Interviewer: The target is a HEAT repeat protein from Pirellulaceae: MPTKTNVASKNFMASADMTDAPITDQLRSLARGEEPLSTNEARKLLQAALSHASNRTVQRAAEMITEAEDASCTADLVKAYWRLKRNPLKKDPGCLGKTAIVKALVQIEHADMEVFRDGITYKQIEPHWKGEIDTAAELRGACAIGLVHFAPAMEVLNRCAVLLCDAWPEARLGAAQALGTLGQVDAAPLLRLKLLTGDSQAEVHGECCSALLKADREEGLAFVQTFLTSHDADQCVQTALALGEARLPGTFDILRSVWGRRAELNVRESLLLCIGLLRTTESQDFLLSLVDKRDIRTAADAVKALRLNGPLGDLRQRTEAAVEATESDALARVFREEWLD

The starting minibinder is: MRLYTKEEIRRGRFGPEIMEEFLEELEEYIEEEPDEELEELYERVREEFERGRSAYDIMKEAEREHGDLISHFKAMRQFFNLLRFYERRLGV

Folding the sequences together gives this model.
Amino acid sequence: MPTKTNVASKNFMASADMTDAPITDQLRSLARGEEPLSTNEARKLLQAALSHASNRTVQRAAEMITEAEDASCTADLVKAYWRLKRNPLKKDPGCLGKTAIVKALVQIEHADMEVFRDGITYKQIEPHWKGEIDTAAELRGACAIGLVHFAPAMEVLNRCAVLLCDAWPEARLGAAQALGTLGQVDAAPLLRLKLLTGDSQAEVHGECCSALLKADREEGLAFVQTFLTSHDADQCVQTALALGEARLPGTFDILRSVWGRRAELNVRESLLLCIGLLRTTESQDFLLSLVDKRDIRTAADAVKALRLNGPLGDLRQRTEAAVEATESDALARVFREEWLD
Amino acid sequence: MRLYTKEEIRRGRFGPEIMEEFLEELEEYIEEEPDEELEELYERVREEFERGRSAYDIMKEAEREHGDLISHFKAMRQFFNLLRFYERRLGV
């Protein structure tokens, strides 16, 4: 007698799982361009997927719309969002469908704020075997980002102040990203307060640093760099990452100085990656100077950091030559692994 | 946690500690709610990890196949949060 489902049949009276396989394969094929579909055929496929009973199928369709930057299904995205708000623990477990839908609407720069204003306070508390989790935290963060282009700046500031205090890091991350996208100096006092009070997740600290550097470049730089002396190695690394991405004047000297002072190998390795993110001749020359047989560990870290500059001009050739000059098999392996085309 | 490159993540240098947390969480879940399919998943994941398959490939496959049950596991959520962070911040 077969069990409830057996491996060969999967279950015999049709189910959503049987329906999903052809749609999922068609979505994958469309995303890769492997089987050309007309614009109308592609839109009809995405519409069917967005109305599908399986929230995983809805999620996949919305993610694909995001990647393609395709606004043709906007109305279908909005309709699916409200459908998944009804009986959400049954229809959208994990908040997977709604979250992907909102991210697609953010990418499209959807001007109707009603979904974003609804989702930014939405909580979806689901049982977890060791308590409960809120599966809508990432949705709330994405909604904050969605408000930035079309909502009044004061609304964005007020809602992000609340979300920076959210119990879940995904919401706090999205709030920091929204404030960084807003880029207005009015966000600076809020971000300074958050950074001074701290966050248990170093990544949230880093996003707040990044947002402050966008909102208030000069005073933000002075404030943010004070966290490079933190005894919390993760906080130091996240601060350095925010600085490396911002690429403000003087950043190379700041990061190089901290690299010279910190002894922790993982911090030093990460600082070299952040120097690589600067993508300047000065940073490249410094990193190349570290590719030396006298310190193979630091040389390996520099080779990895140089890859973040990408294949610009002759940098690949210069890096390869420096690696060969060390005569280190270990370093040659690092170069092959990191510079793999 | 130090910063990882894309190639380091794909070679399994990121994720081993999170994988250990995932296996522990999955085992404890199965003890509370036995499920033959999840028991098979546990054994497969454990064996693949012990044989050196990257945590990146294992965790992505497990989420793809069983995400409706395990996507909310703390280890799975942590893994994808960090992965999205690295992909967004350290691309190229």

Every structure and effect on binding here is computed, not measured.

Following E7A/E47R, how does the binder compare with the starting design?

Designer: It is predicted to bind better and becomes the current lead. In the binder's first helix, A7 still rests against target E338, but without a negative charge, which may relieve repulsion. Binder R11 gains salt bridges to target E337 and D341. R47, in helix 3, has no lasting target contact, though the pairing prevents crediting either mutation alone.

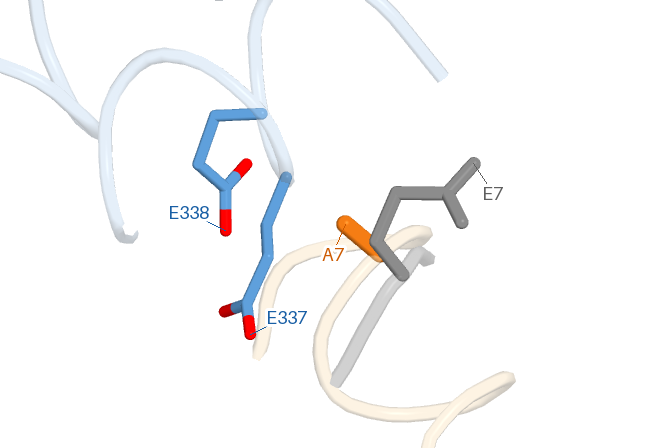
E7A beside target E337 and E338, with the old side chain gray, the new one orange and target residues blue. Dashes in these pictures mark polar contacts in a single prediction; only those that persist from model to model count as bonds in the text.

Interviewer: Would L3F disrupt binding?

Designer: Yes, predicted binding is severely disrupted. L3, in the binder's opening loop, nestles against target V237, L241 and S270, with a backbone hydrogen bond to S270. Phenylalanine keeps all that and also reaches target C274, so the contacts don't explain the loss. Perhaps the rigid ring fits poorly.

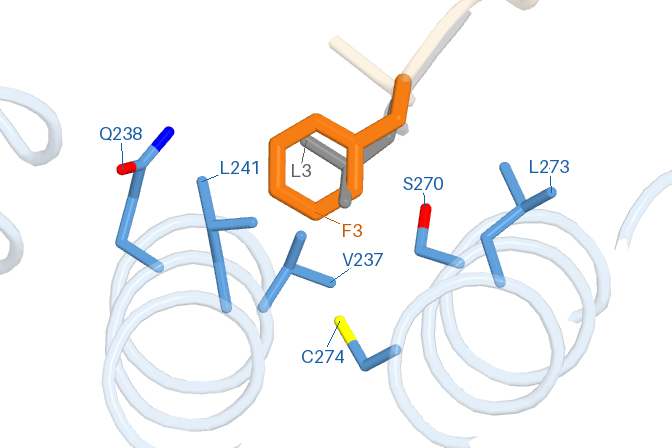
L3F among target V237, L241, S270 and C274.

Interviewer: How would you classify Y29F/G67N: affinity-enhancing, affinity-reducing or neutral?

Designer: Strongly affinity-reducing in the prediction, with no reliable placement on the target. In the current lead, Y29 in helix 2 lies against target W129, and G67 in helix 5 grazes target F12 and R56. Either losing the hydroxyl or replacing a small, flexible glycine could be responsible.

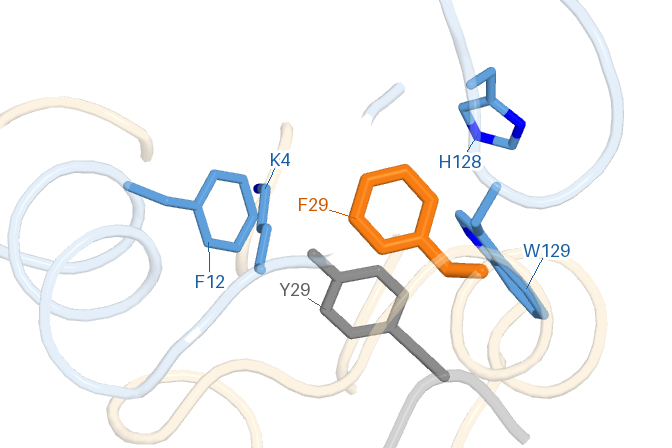
Y29F laid onto the earlier pose, near target F12, H128 and W129.

Interviewer: After L3E/E65Q, how does binding compare with the current lead?

Designer: It is predicted to be far worse, and no dependable complex emerges. Binder E65, in helix 4, has no steady target partner beforehand, whereas L3 sits against hydrophobic target V237 and L241. Putting a charge there is plausibly costly, although this design doesn't isolate it.

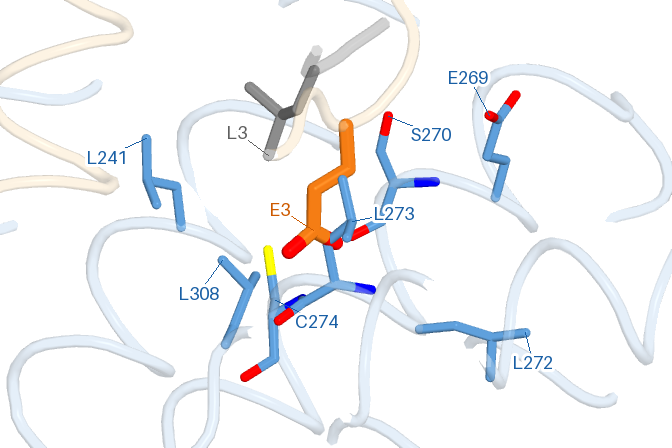
L3E overlaid on the earlier pose, with target L241, E269, S270 and L273.

Interviewer: Would Y29A/F49Y interfere with binding?

Designer: Yes, modelled binding weakens. Alanine at binder position 29 loses touch with target W129, as does binder E25, and the binder shifts. Position 49, in helix 3, makes no consistent target contact with either ring, but an indirect effect through the fold is possible.

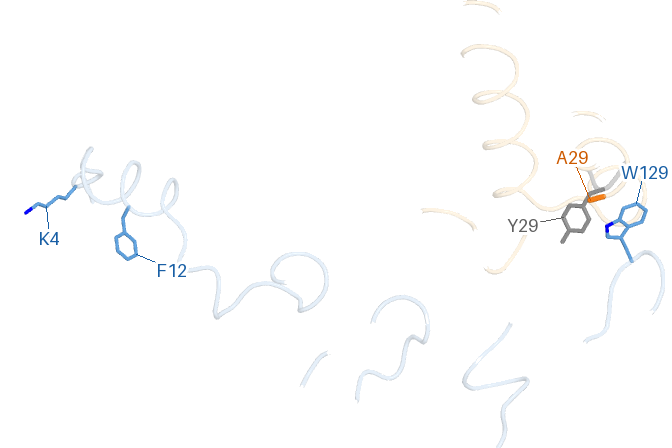
Y29A with target K4, F12 and W129.

Interviewer: Which affinity class does H72N fall into?

Designer: Affinity-reducing, by prediction. H72, in binder helix 5, makes backbone hydrogen bonds with target H128 and W129. Asparagine loses them and only brushes the surroundings, including target E126, H128 and I133. The histidine ring may help seat this part of the binder.

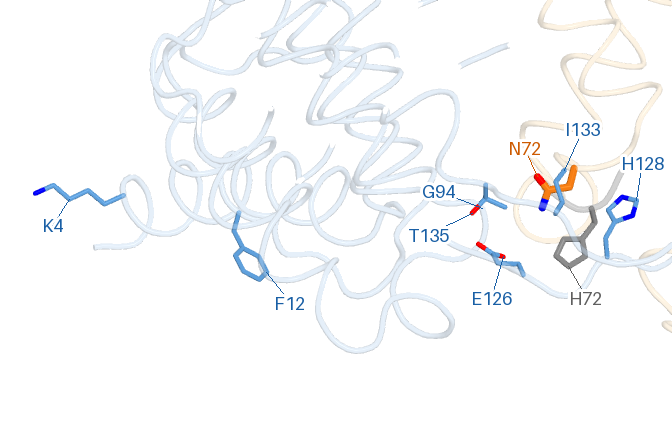
H72N near target E126, H128, I133 and T135.

Interviewer: How does E28Q/R77K compare with the current lead?

Designer: It is expected to bind worse. In binder helix 2, E28 leans on target W129 and forms a salt bridge with K130; glutamine offers only a hydrogen bond to that lysine. In helix 6, K77 gains a salt bridge to target E170, which arginine only skims. The loss at 28 may outweigh that gain.

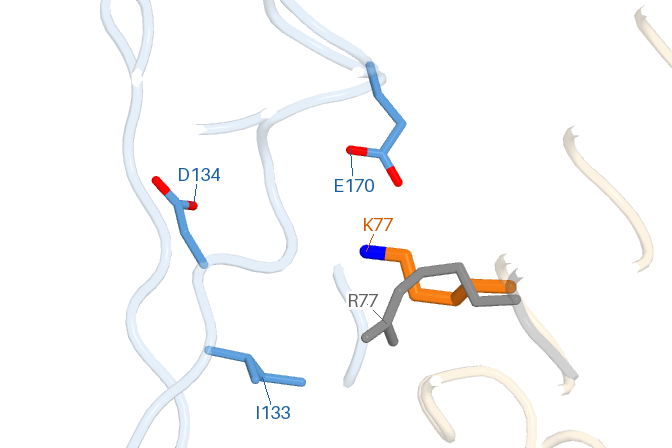
R77K beside target I133, D134 and E170.

Interviewer: Would N81I disrupt binding?

Designer: No, it enhances predicted binding and is carried forward. In binder helix 6, N81 hydrogen-bonds to target E170. Isoleucine instead fits against target P169 and E170, suggesting that the proline ring and the glutamate's carbon chain suit a nonpolar neighbor. Elsewhere, binder D68 replaces E63 in a salt bridge with target R56.

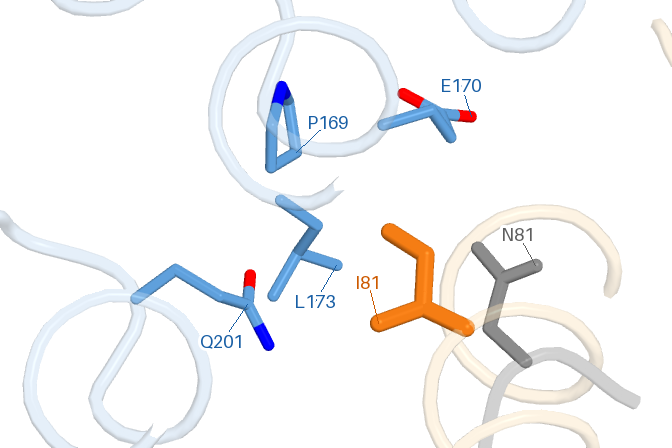
N81I with target P169, E170, L173 and Q201.

Interviewer: Is R10Y/I81L enhancing, reducing or neutral for affinity?

Designer: Sharply reducing, as computed, with no trustworthy bound arrangement. Beforehand, R10 in binder helix 1 hardly reaches target D341, while I81 sits against target P169 and E170. Leucine is also hydrophobic, so branching may matter at 81, but the new tyrosine could be the cause instead.

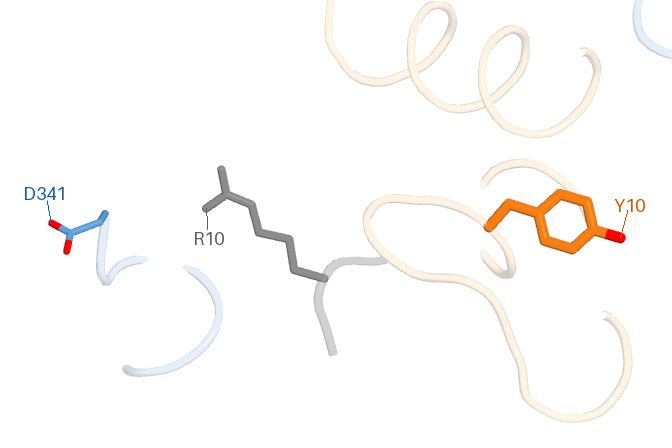
R10Y superimposed on the earlier pose, beside target D341.

Interviewer: Following R10K/S71N, how does the binder compare?

Designer: It is predicted to bind comparably, so the current lead stays. Binder position 10 loses its faint contact with target D341. In helix 5, S71 only grazes target G94 and I133, whereas asparagine hydrogen-bonds to the G94 backbone and meets T135. Those additions bring no evident net benefit.

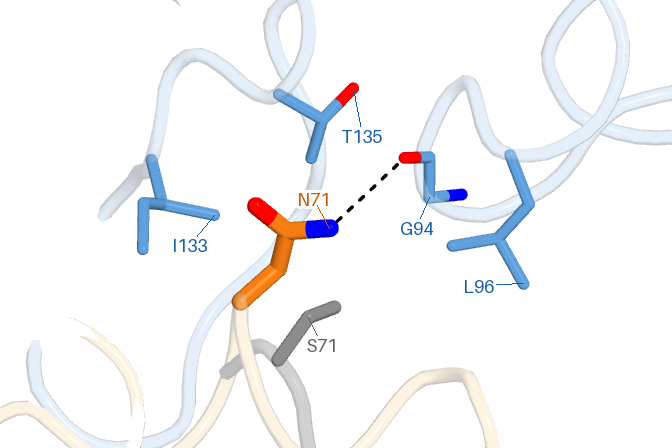
S71N among target G94, L96, I133 and T135.

Interviewer: Would E28F/R77N disturb binding?

Designer: Yes, predicted binding suffers greatly, and the binder can't be placed with confidence. In the current lead, binder E28 pairs with target K130, while R77 pairs with target E170, lies against W168 and hydrogen-bonds to the D134 backbone. Removing both charges and shortening position 77 probably sacrifices these interactions.

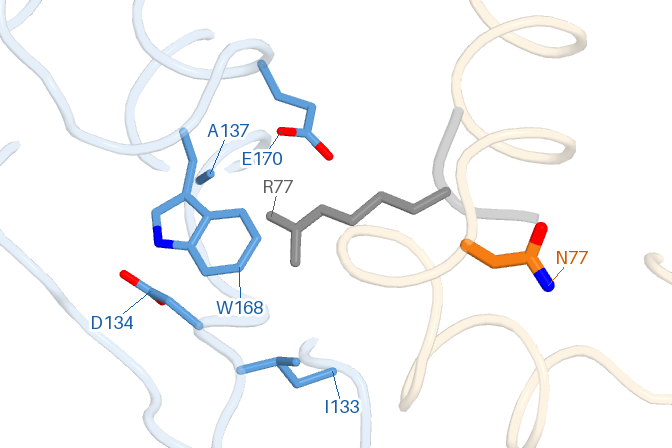
R77N laid onto the earlier pose, with target D134, W168 and E170.

Interviewer: How would you classify R64K/F73R?

Designer: As strongly affinity-reducing in the prediction, leaving no reliable pose to inspect. R64, in binder helix 4, makes a backbone hydrogen bond with target R60 despite their like charges, and lysine keeps that charge. Binder F73, in a loop, scarcely meets target W129. These contacts don't explain so large a drop.

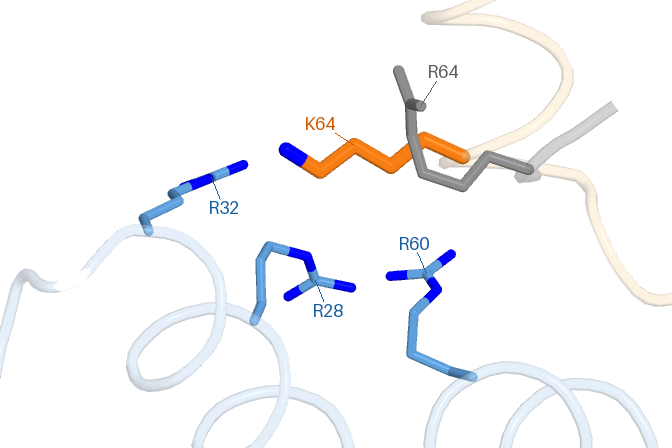
R64K overlaid on the earlier pose, near target R28, R32 and R60.

Interviewer: With S71A/F85M, how does binding compare with the current lead?

Designer: It is predicted to be better, and both mutations are kept. Binder A71 settles against target T135, where serine has only glancing contacts nearby. In helix 6, F85 touches target E203, Q238 and L241; methionine retains just L241. Binder I81 now reaches target E203, and binder L90 reaches target L241. A flexible methionine may let the helix settle, but alanine's share is unresolved.

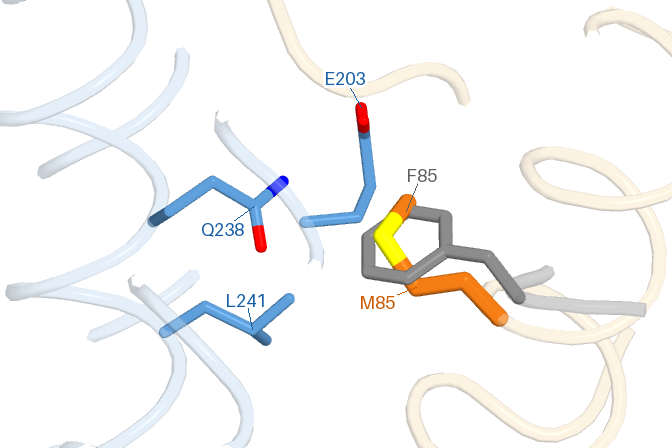
F85M beside target E203, Q238 and L241.

Interviewer: Would M1H disrupt binding?

Designer: Yes, modelled binding falls steeply. The binder's first residue loses its backbone hydrogen bond to target D234, and the pose shifts. Binder L3 leaves target L241, while binder R11 and R13 lose salt bridges to target D341 and E337. The tip of this loop may help position its neighbors.

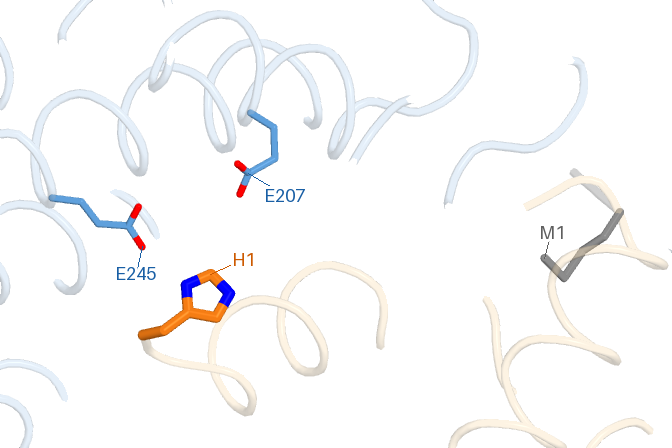
M1H, with the old binder laid onto the new pose, and target E207 and E245.

Interviewer: Which class fits E8D/H72V?

Designer: Affinity-reducing, by a large predicted margin. In binder helix 1, aspartate preserves E8's salt bridge to target K304, though binder T5 loses packing against target K304 and E338. Valine gives up H72's hydrogen bonds to target E126 and H128 and only skims H128 and I133. That echoes H72N, although E8D may contribute.

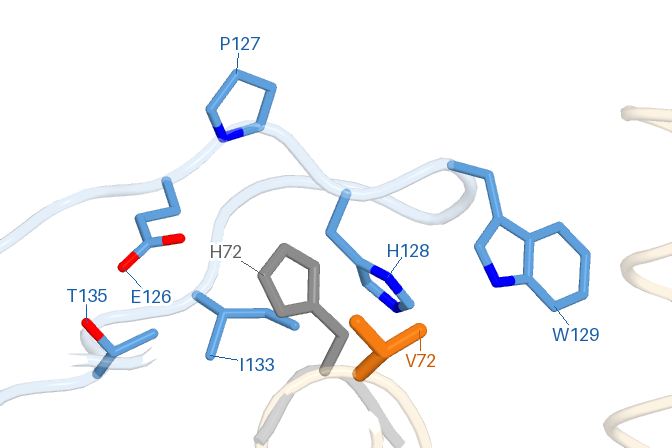
H72V with target E126, H128, W129 and I133.

Interviewer: Following Y29A alone, how does the binder compare?

Designer: Its predicted binding is comparable, and the mutation isn't kept. Here alanine still contacts target W129, as tyrosine does, while binder F73 gains contact with that ring and E28 loses it. The earlier Y29A/F49Y loss may therefore reflect F49Y or the different background.

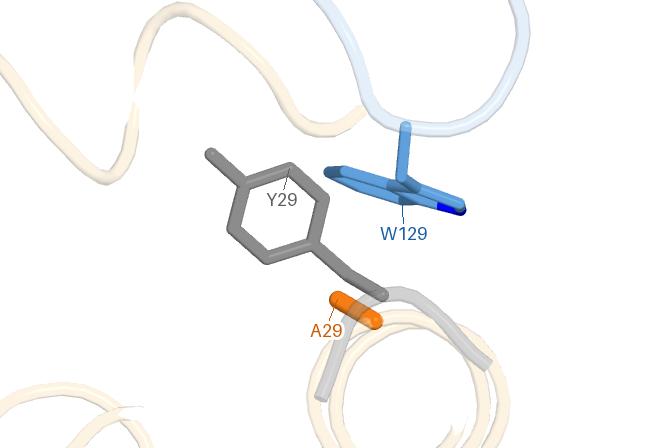
Y29A beside target W129.

Interviewer: Would L82Q disrupt binding?

Designer: No, modelled binding looks undisturbed, and the current lead stays. L82, in binder helix 6, rests on target E203, while glutamine only brushes it. Leucine's contact with this charged residue apparently contributes little.

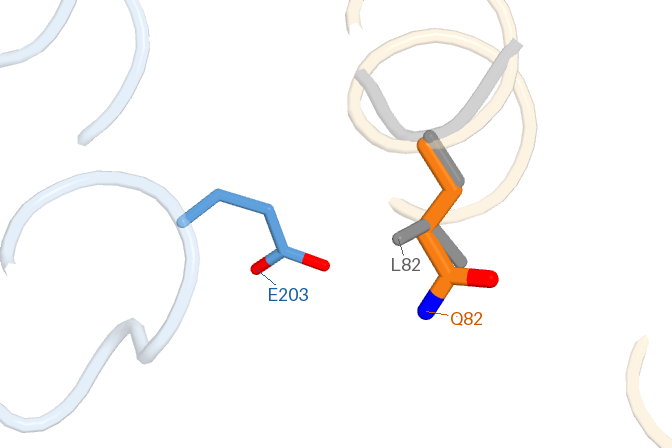
L82Q beside target E203.

Interviewer: Which design is best overall?

Designer: The one carrying E7A/E47R/S71A/N81I/F85M, predicted to bind far better than the start: MRLYTKAEIRRGRFGPEIMEEFLEELEEYIEEEPDEELEELYERVRREFERGRSAYDIMKEAEREHGDLIAHFKAMRQFFILLRMYERRLGV

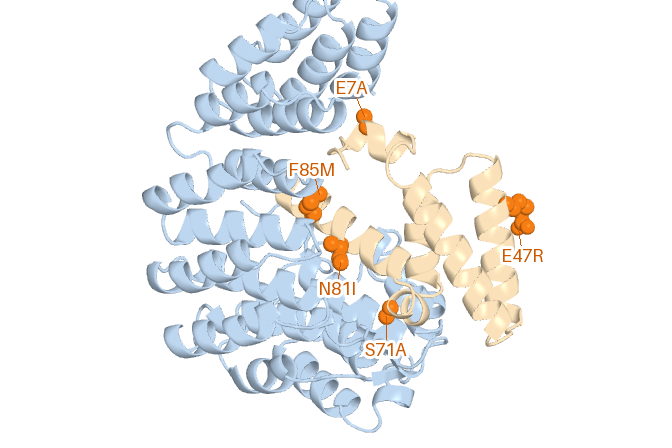
The final complex, with the target pale blue, the binder pale orange and side chains that differ from the start as orange spheres.

Interviewer: What does this target want from a binder?

Designer: The predictions favor closely fitted nonpolar side chains flanked by salt bridges. Binder L3 covers target V237 and L241, with binder M85 and L90 also meeting L241. Isoleucine at binder position 81, the only improvement isolated by a single mutation, lies against target P169, E170, L173 and E203.

Around these, binder arginines meet target acids: R11 with D341, R13 with E337, R77 with E170, R84 with E138, and R88 and R89 with E207. None of those arginines is mutated alone, so their importance is inferred. Histidine suits binder position 72, offering hydrogen bonds and packing around target E126 and H128. Small alanines at 7 and 71 and methionine at 85 appear in favored designs, each introduced alongside another mutation.

The predictions argue for keeping binder M1 and against phenylalanine at 3 or asparagine at 72. Paired mutations also caution, less certainly, against an acid at 3, valine at 72, leucine at 81, and removing the charges at 28 and 77. There is more freedom at 29 and 82, where the best design tolerates alanine and glutamine, respectively.